Engineer: How does a binder cover a hydrophobic patch while accommodating the charges around it? This site, on an ImmA/IrrE family metallo-endopeptidase from Clostridioides difficile, mixes leucines and isoleucines with aspartates and lysines.

The target sequence is: MDFKIRELINDITQDIIQTYKIQIPIVNINQVVDALGGKVIEDSSLSGYSDGFIRKVDDSFEIVVSPYQPDTRKNFTIAHELGHLFLHMGYGIDDELWNSQDGNQYFRSGNTNKEYQSNEFAAALLMPKHEYKKNYG

The starting 66-residue minibinder is: SPEADRAYDRVRRAVLAAPDDELKELIERTLRELRASGILTEDNIQVLARWMELQLKLAEARKAAA

Analyst: The binder's third helix lies along the target's Ile5, Leu8, Ile12, Leu87 and Ile93. All structures and binding effects here are computed estimates that await experimental confirmation.

Engineer: What is the expected outcome of the binder mutations Asp9Glu and Arg50Met?

Analyst: Probably improved binding, so this variant becomes the working design. In helix 1, the longer Glu9 gains a salt bridge to target Lys4, despite nearby target Glu7. In helix 3, Met50 gives up arginine's salt bridge to target Asp94 and hydrogen bond to the target's Leu87 backbone, but nestles against target Leu87, Gly90, Ile93 and Asp94. Either mutation could supply the gain.

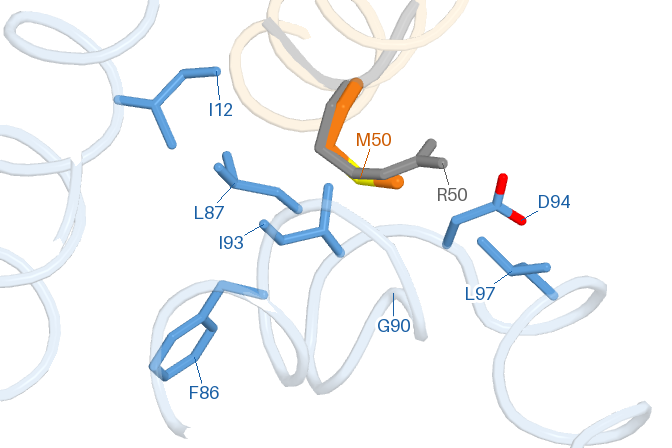
Arg50Met near target Leu87, Gly90, Ile93 and Asp94, with the old side chain gray, the new one orange and target residues blue. Only one of the repeated predictions is pictured each time, with dashes for its possible hydrogen bonds; the text follows the consensus of the predictions, so the two can differ.

Engineer: Is the Val47Met, Leu54Met variant a better binder than the working design?

Analyst: No, it is predicted to be poorer. Both sit in helix 3. Position 47 trades target Leu8 for Ile9 and Leu87, while position 54 loses target Ile12. Flexible methionines may fit here less snugly than branched side chains.

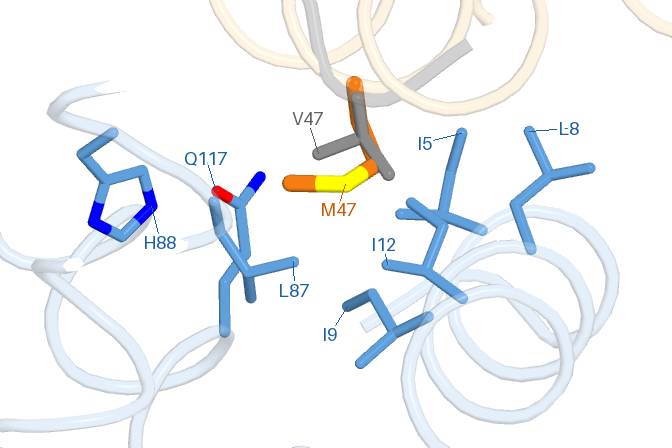
Val47Met among target Ile5, Leu8, Ile9, Leu87 and Gln117.

Engineer: Would Gln46Leu, Glu53Asp and Leu54Met make the binder better?

Analyst: Probably not; predicted binding is worse. Leu46 cannot keep glutamine's hydrogen bond to target Lys114, Asp53 puts negative charge beside target Asp94, and Met54 again loses target Ile12. Any of these helix 3 changes could hurt.

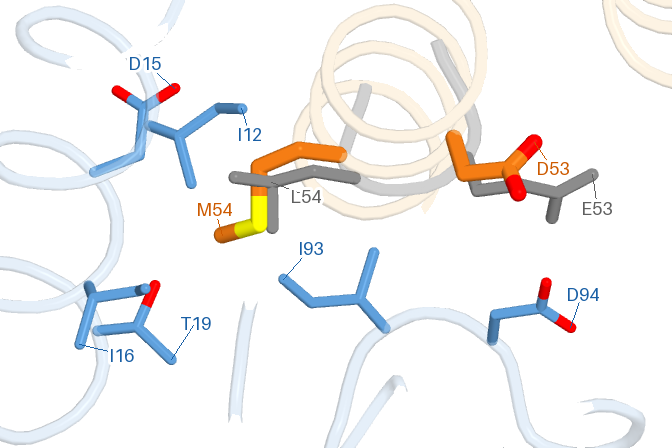
Leu54Met and Glu53Asp near target Ile12, Asp15, Ile93 and Asp94.

Engineer: Sort Asp5Trp with Trp51Leu: stronger binder, weaker binder or no change?

Analyst: A far weaker binder, by prediction. In the working design, Asp5 in helix 1 touches target Lys4, and Trp51 in helix 3 covers target Leu8 and Ile12. The variant cannot be placed reliably on the target, so blaming the lost ring is only an inference.

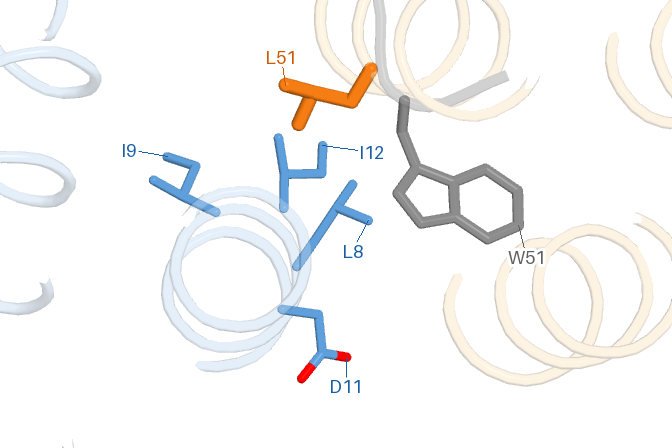
Trp51Leu beside target Leu8, Ile9, Asp11 and Ile12.

Engineer: Which way do Ala4Lys, Trp51Ile and Leu54Tyr shift affinity?

Analyst: Downward; predicted affinity drops sharply. Binder position 4 has no lasting contact either way. Ile51 still meets target Leu8 and Ile12, and Tyr54 adds hydrogen bonds to the target's Thr19 and Asp15 backbone. However, the binder shifts, and its Asp43 loses a hydrogen bond to target Asn113. Shrinking one side chain while enlarging the other may unseat the helix.

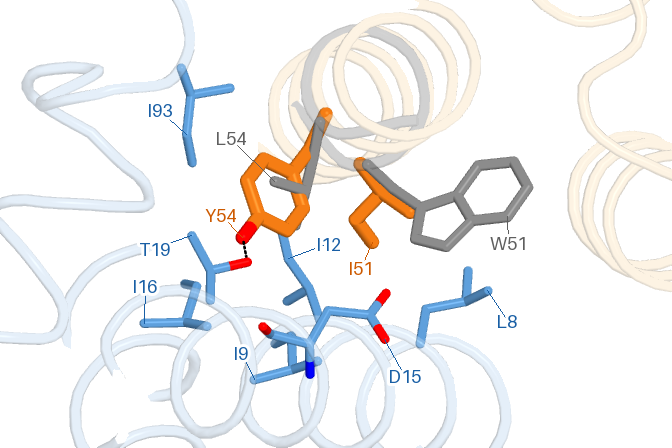
Leu54Tyr and Trp51Ile near target Leu8, Ile12, Asp15 and Thr19.

Engineer: Claim: Trp51Tyr, Glu53Leu and Lys57Met improve on the working design. Agree or disagree?

Analyst: Disagree; modelled binding is far worse. Tyr51 retains target Leu8 and Ile12 and adds Asp11, but offers a smaller ring. Leu53 settles against target Asp94, while Met57, a turn further along, loses lysine's salt bridge to target Asp95. The smaller ring and missing charge are both plausible costs.

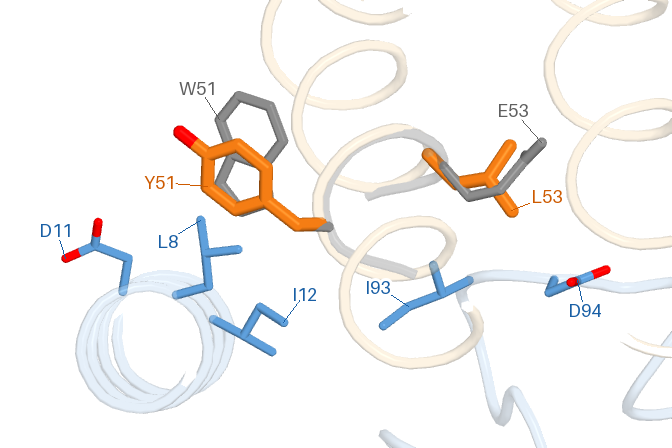
Trp51Tyr and Glu53Leu near target Leu8, Asp11, Ile12 and Asp94.

Engineer: What should we expect from Arg12Asn and Lys57Ala?

Analyst: Diminished binding is expected. Arg12, in helix 1, pairs with target Asp11, and Lys57 reaches target Ile93 and Asp95. Neither replacement holds a contact, suggesting that long, positive side chains suit this acidic border.

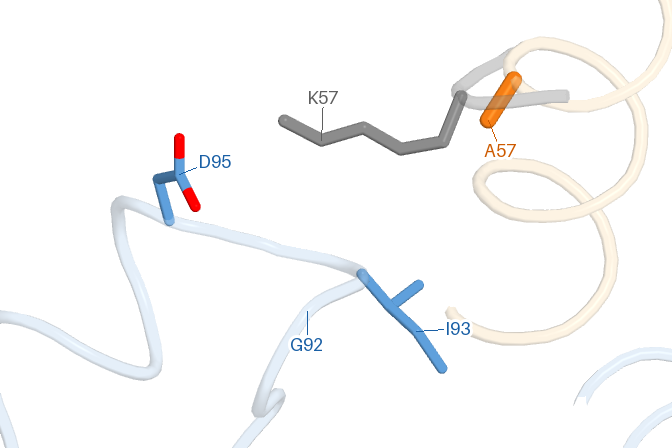
Lys57Ala beside target Gly92, Ile93 and Asp95.

Engineer: Does the variant with Leu40Ile, Glu53Leu and Glu60Arg bind better than the working design?

Analyst: Yes, it is predicted to, and it becomes the working design. Binder positions 40, in a loop, and 60, in helix 3, make no stable contact before or after. Leu53 rests against target Asp94, which glutamate only grazed. Removing negative charge near this acidic loop may help, though no mutation is isolated. Binder Asn44 and Lys57 also gain hydrogen bonds to the target's Gln117 and Gly92 backbone, respectively.

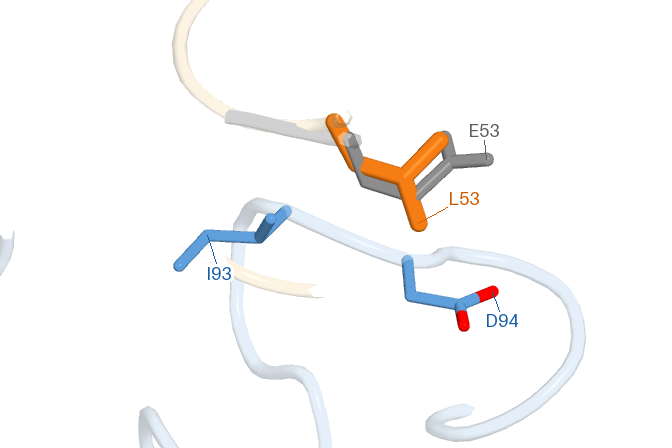
Glu53Leu beside target Ile93 and Asp94.

Engineer: Would Arg12Tyr, Leu48Gln and Lys57Gln improve the binder?

Analyst: Probably not; it looks far worse in the prediction. Tyr12 touches target Leu8 but swaps the salt bridge to target Asp11 for a hydrogen bond. In helix 3, polar Gln48 only brushes target Leu8, where leucine sat closely. Gln57 keeps the hydrogen bond to target Gly92. The binder shifts, perhaps through losing both charge and hydrophobic contact.

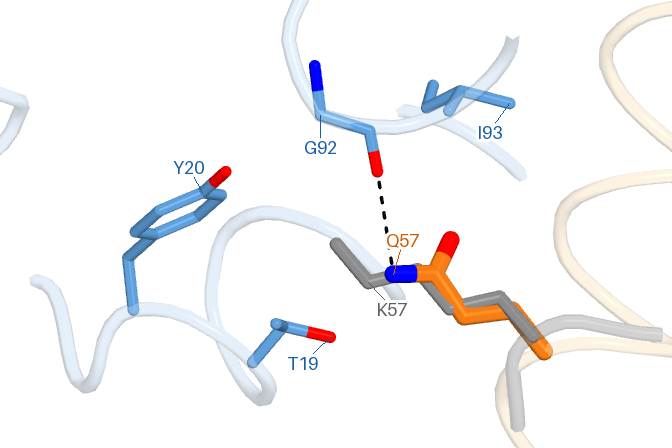
Lys57Gln near target Thr19, Tyr20, Gly92 and Ile93.

Engineer: Where does Leu48Phe with Trp51Arg belong: stronger, weaker or unchanged?

Analyst: Much weaker, as computed. Phe48 keeps contact with target Leu8. Arg51 leaves that leucine and forms salt bridges with target Asp11 and Asp15. Those pairs may not repay the loss of a broad hydrophobic surface.

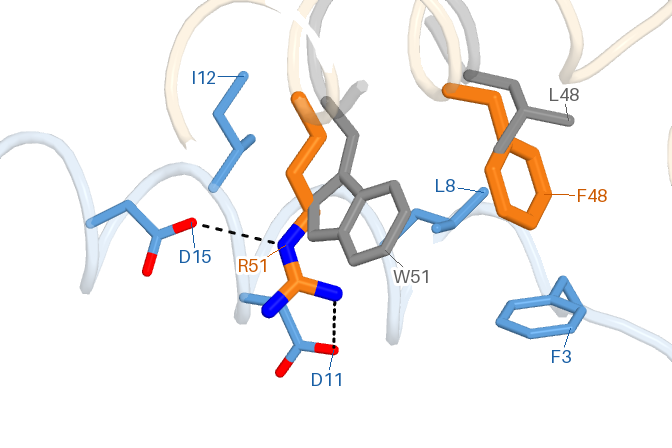
Trp51Arg and Leu48Phe near target Leu8, Asp11, Ile12 and Asp15.

Engineer: Predict how affinity moves with Glu9Ser, Trp51Leu and Leu54Ile.

Analyst: Steeply downward is the prediction. Ser9 loses the salt bridge to target Lys4. Leu51 adds target Ile9 to its contacts, and Ile54 trades target Asp15 for Leu87. The binder repositions, separating its Arg12 from target Asp11. Hydrophobic character alone apparently does not preserve the fit.

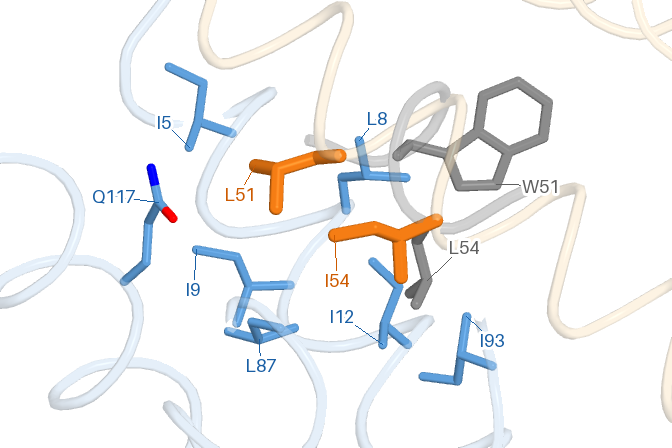
Trp51Leu and Leu54Ile near target Leu8, Ile9, Ile12 and Leu87, with the old binder laid onto the new pose.

Engineer: Claim: the Glu9Trp, Leu53Asn, Gln55His variant binds better. Do you agree?

Analyst: I disagree; it is predicted to bind far worse. Trp9 touches target Lys4 but cannot pair with its charge, Asn53 only skims target Asp94, and His55 loses glutamine's hydrogen bond to target Asp15. These losses at the border may add up.

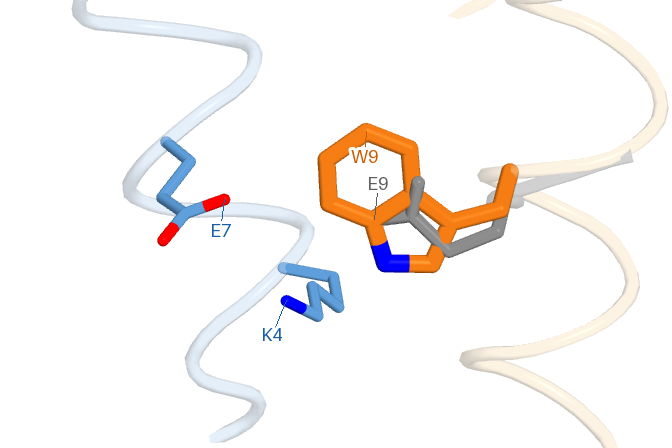
Glu9Trp beside target Lys4 and Glu7.

Engineer: What is the likely outcome of Arg12Phe, Leu54Ile and Gln55Asn?

Analyst: Greatly diminished binding, in the model. Phe12 loses the salt bridge to target Asp11, Ile54 exchanges target Ile12 for Ile16, and the shorter Asn55 no longer hydrogen-bonds to target Asp15. Charge, shape and reach could all contribute.

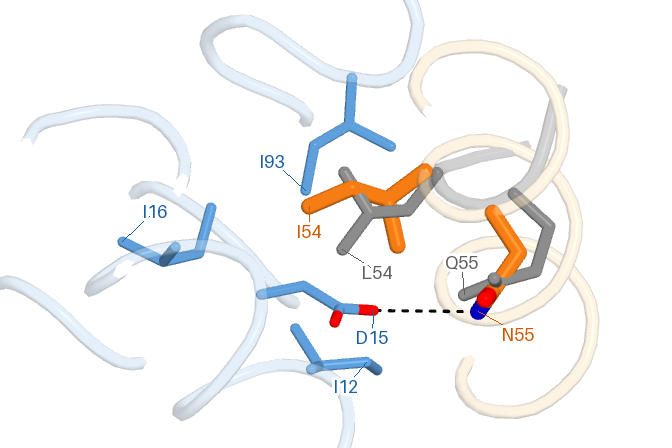
Leu54Ile and Gln55Asn near target Ile12, Asp15, Ile16 and Ile93.

Engineer: Is the Asp5Ala, Tyr8Gln, Leu48Phe variant better than the working design?

Analyst: No, its computed binding is much poorer. In helix 1, Asp5 and Tyr8 lean on target Lys4, with Tyr8 also covering target Ile5; their replacements lose those contacts. Phe48 still meets target Leu8, but the binder moves and its Glu9 and Arg12 salt bridges break. Lost helix 1 support or added bulk at 48 could be responsible.

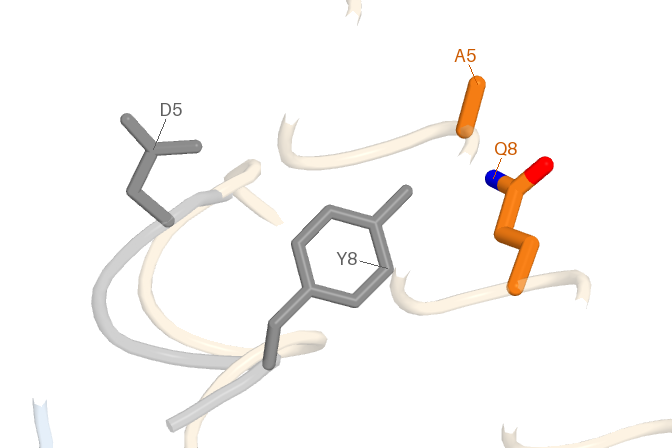
Tyr8Gln and Asp5Ala, with the old binder laid onto the new pose and no target residue close enough to draw.

Engineer: Would Met50Arg and Leu53Lys make the binder better?

Analyst: Probably not; predicted binding is far worse. Both form salt bridges with target Asp94, and Arg50 regains its hydrogen bond to target Leu87 but loses target Gly90. Binder Asp5 and Tyr8 also leave target Lys4. The local contacts do not explain so large a drop; stripping water from neighbouring positive charges may be costly.

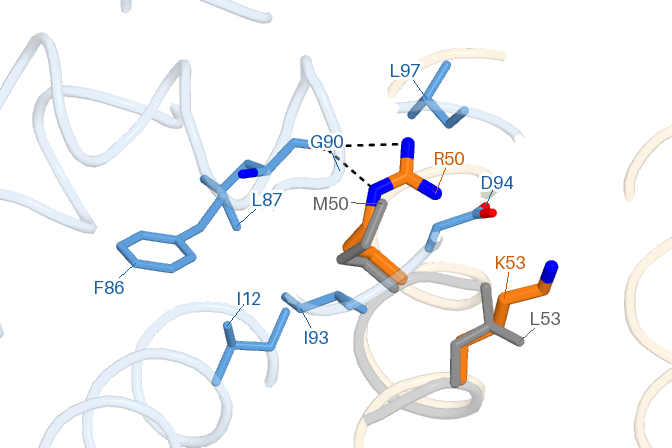
Met50Arg and Leu53Lys near target Leu87, Gly90, Ile93 and Asp94.

Engineer: Sort Val47Lys, Leu48Glu and Trp51Val: stronger, weaker or no change?

Analyst: Far weaker by prediction, with no dependable bound arrangement to inspect. The original side chains cover target Ile5, Leu8, Ile12 and Gln117. Adding charges while shrinking the tryptophan plausibly spoils a largely hydrophobic match.

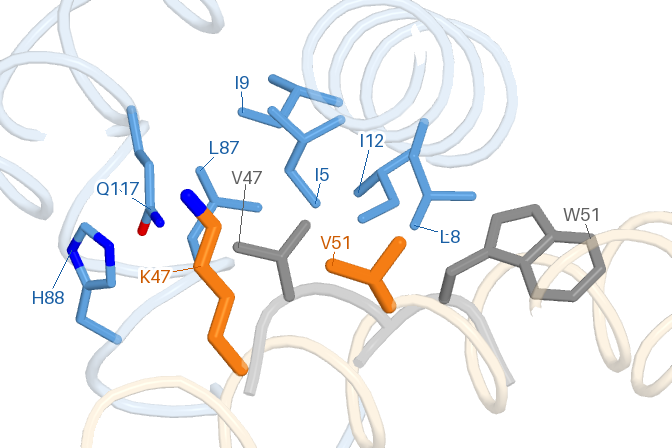
Val47Lys and Trp51Val near target Ile5, Leu8, Ile12 and Gln117, with the variant laid onto the earlier design's pose.

Engineer: Which design comes out best overall?

Analyst: The one carrying Asp9Glu, Leu40Ile, Arg50Met, Glu53Leu and Glu60Arg. It is predicted to bind far better than the start, with a confidently modelled interface.

Its sequence is: SPEADRAYERVRRAVLAAPDDELKELIERTLRELRASGIITEDNIQVLAMWMLLQLKLARARKAAA

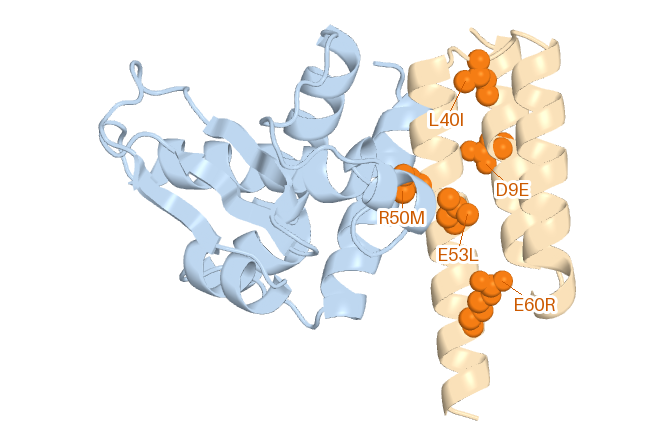
The whole final complex, with the target pale blue, the binder pale orange and side chains that differ from the start as orange spheres.

Engineer: What does this target want from a binder?

Analyst: The predictions favor a hydrophobic face on helix 3: compact Val47 at target Ile5, Leu48 at target Leu8, broad Trp51 across target Leu8 and Ile12, and Leu54 between target Ile12 and Ile93. Uncharged Met50 and Leu53 are preferred even beside target Asp94.

Around that face, they favor Tyr8 over target Ile5, acidic Glu9 at target Lys4 and basic Arg12 at target Asp11. Binder Gln46, Gln55 and Lys57 supply hydrogen bonds to target Lys114, Asp15 and Gly92, respectively.

Because the mutations come in groups, each preference is an inference. Still, the predictions argue against replacing Trp51, reshaping Leu54, shortening the polar side chains at the border, or trading hydrophobic contact for extra salt bridges.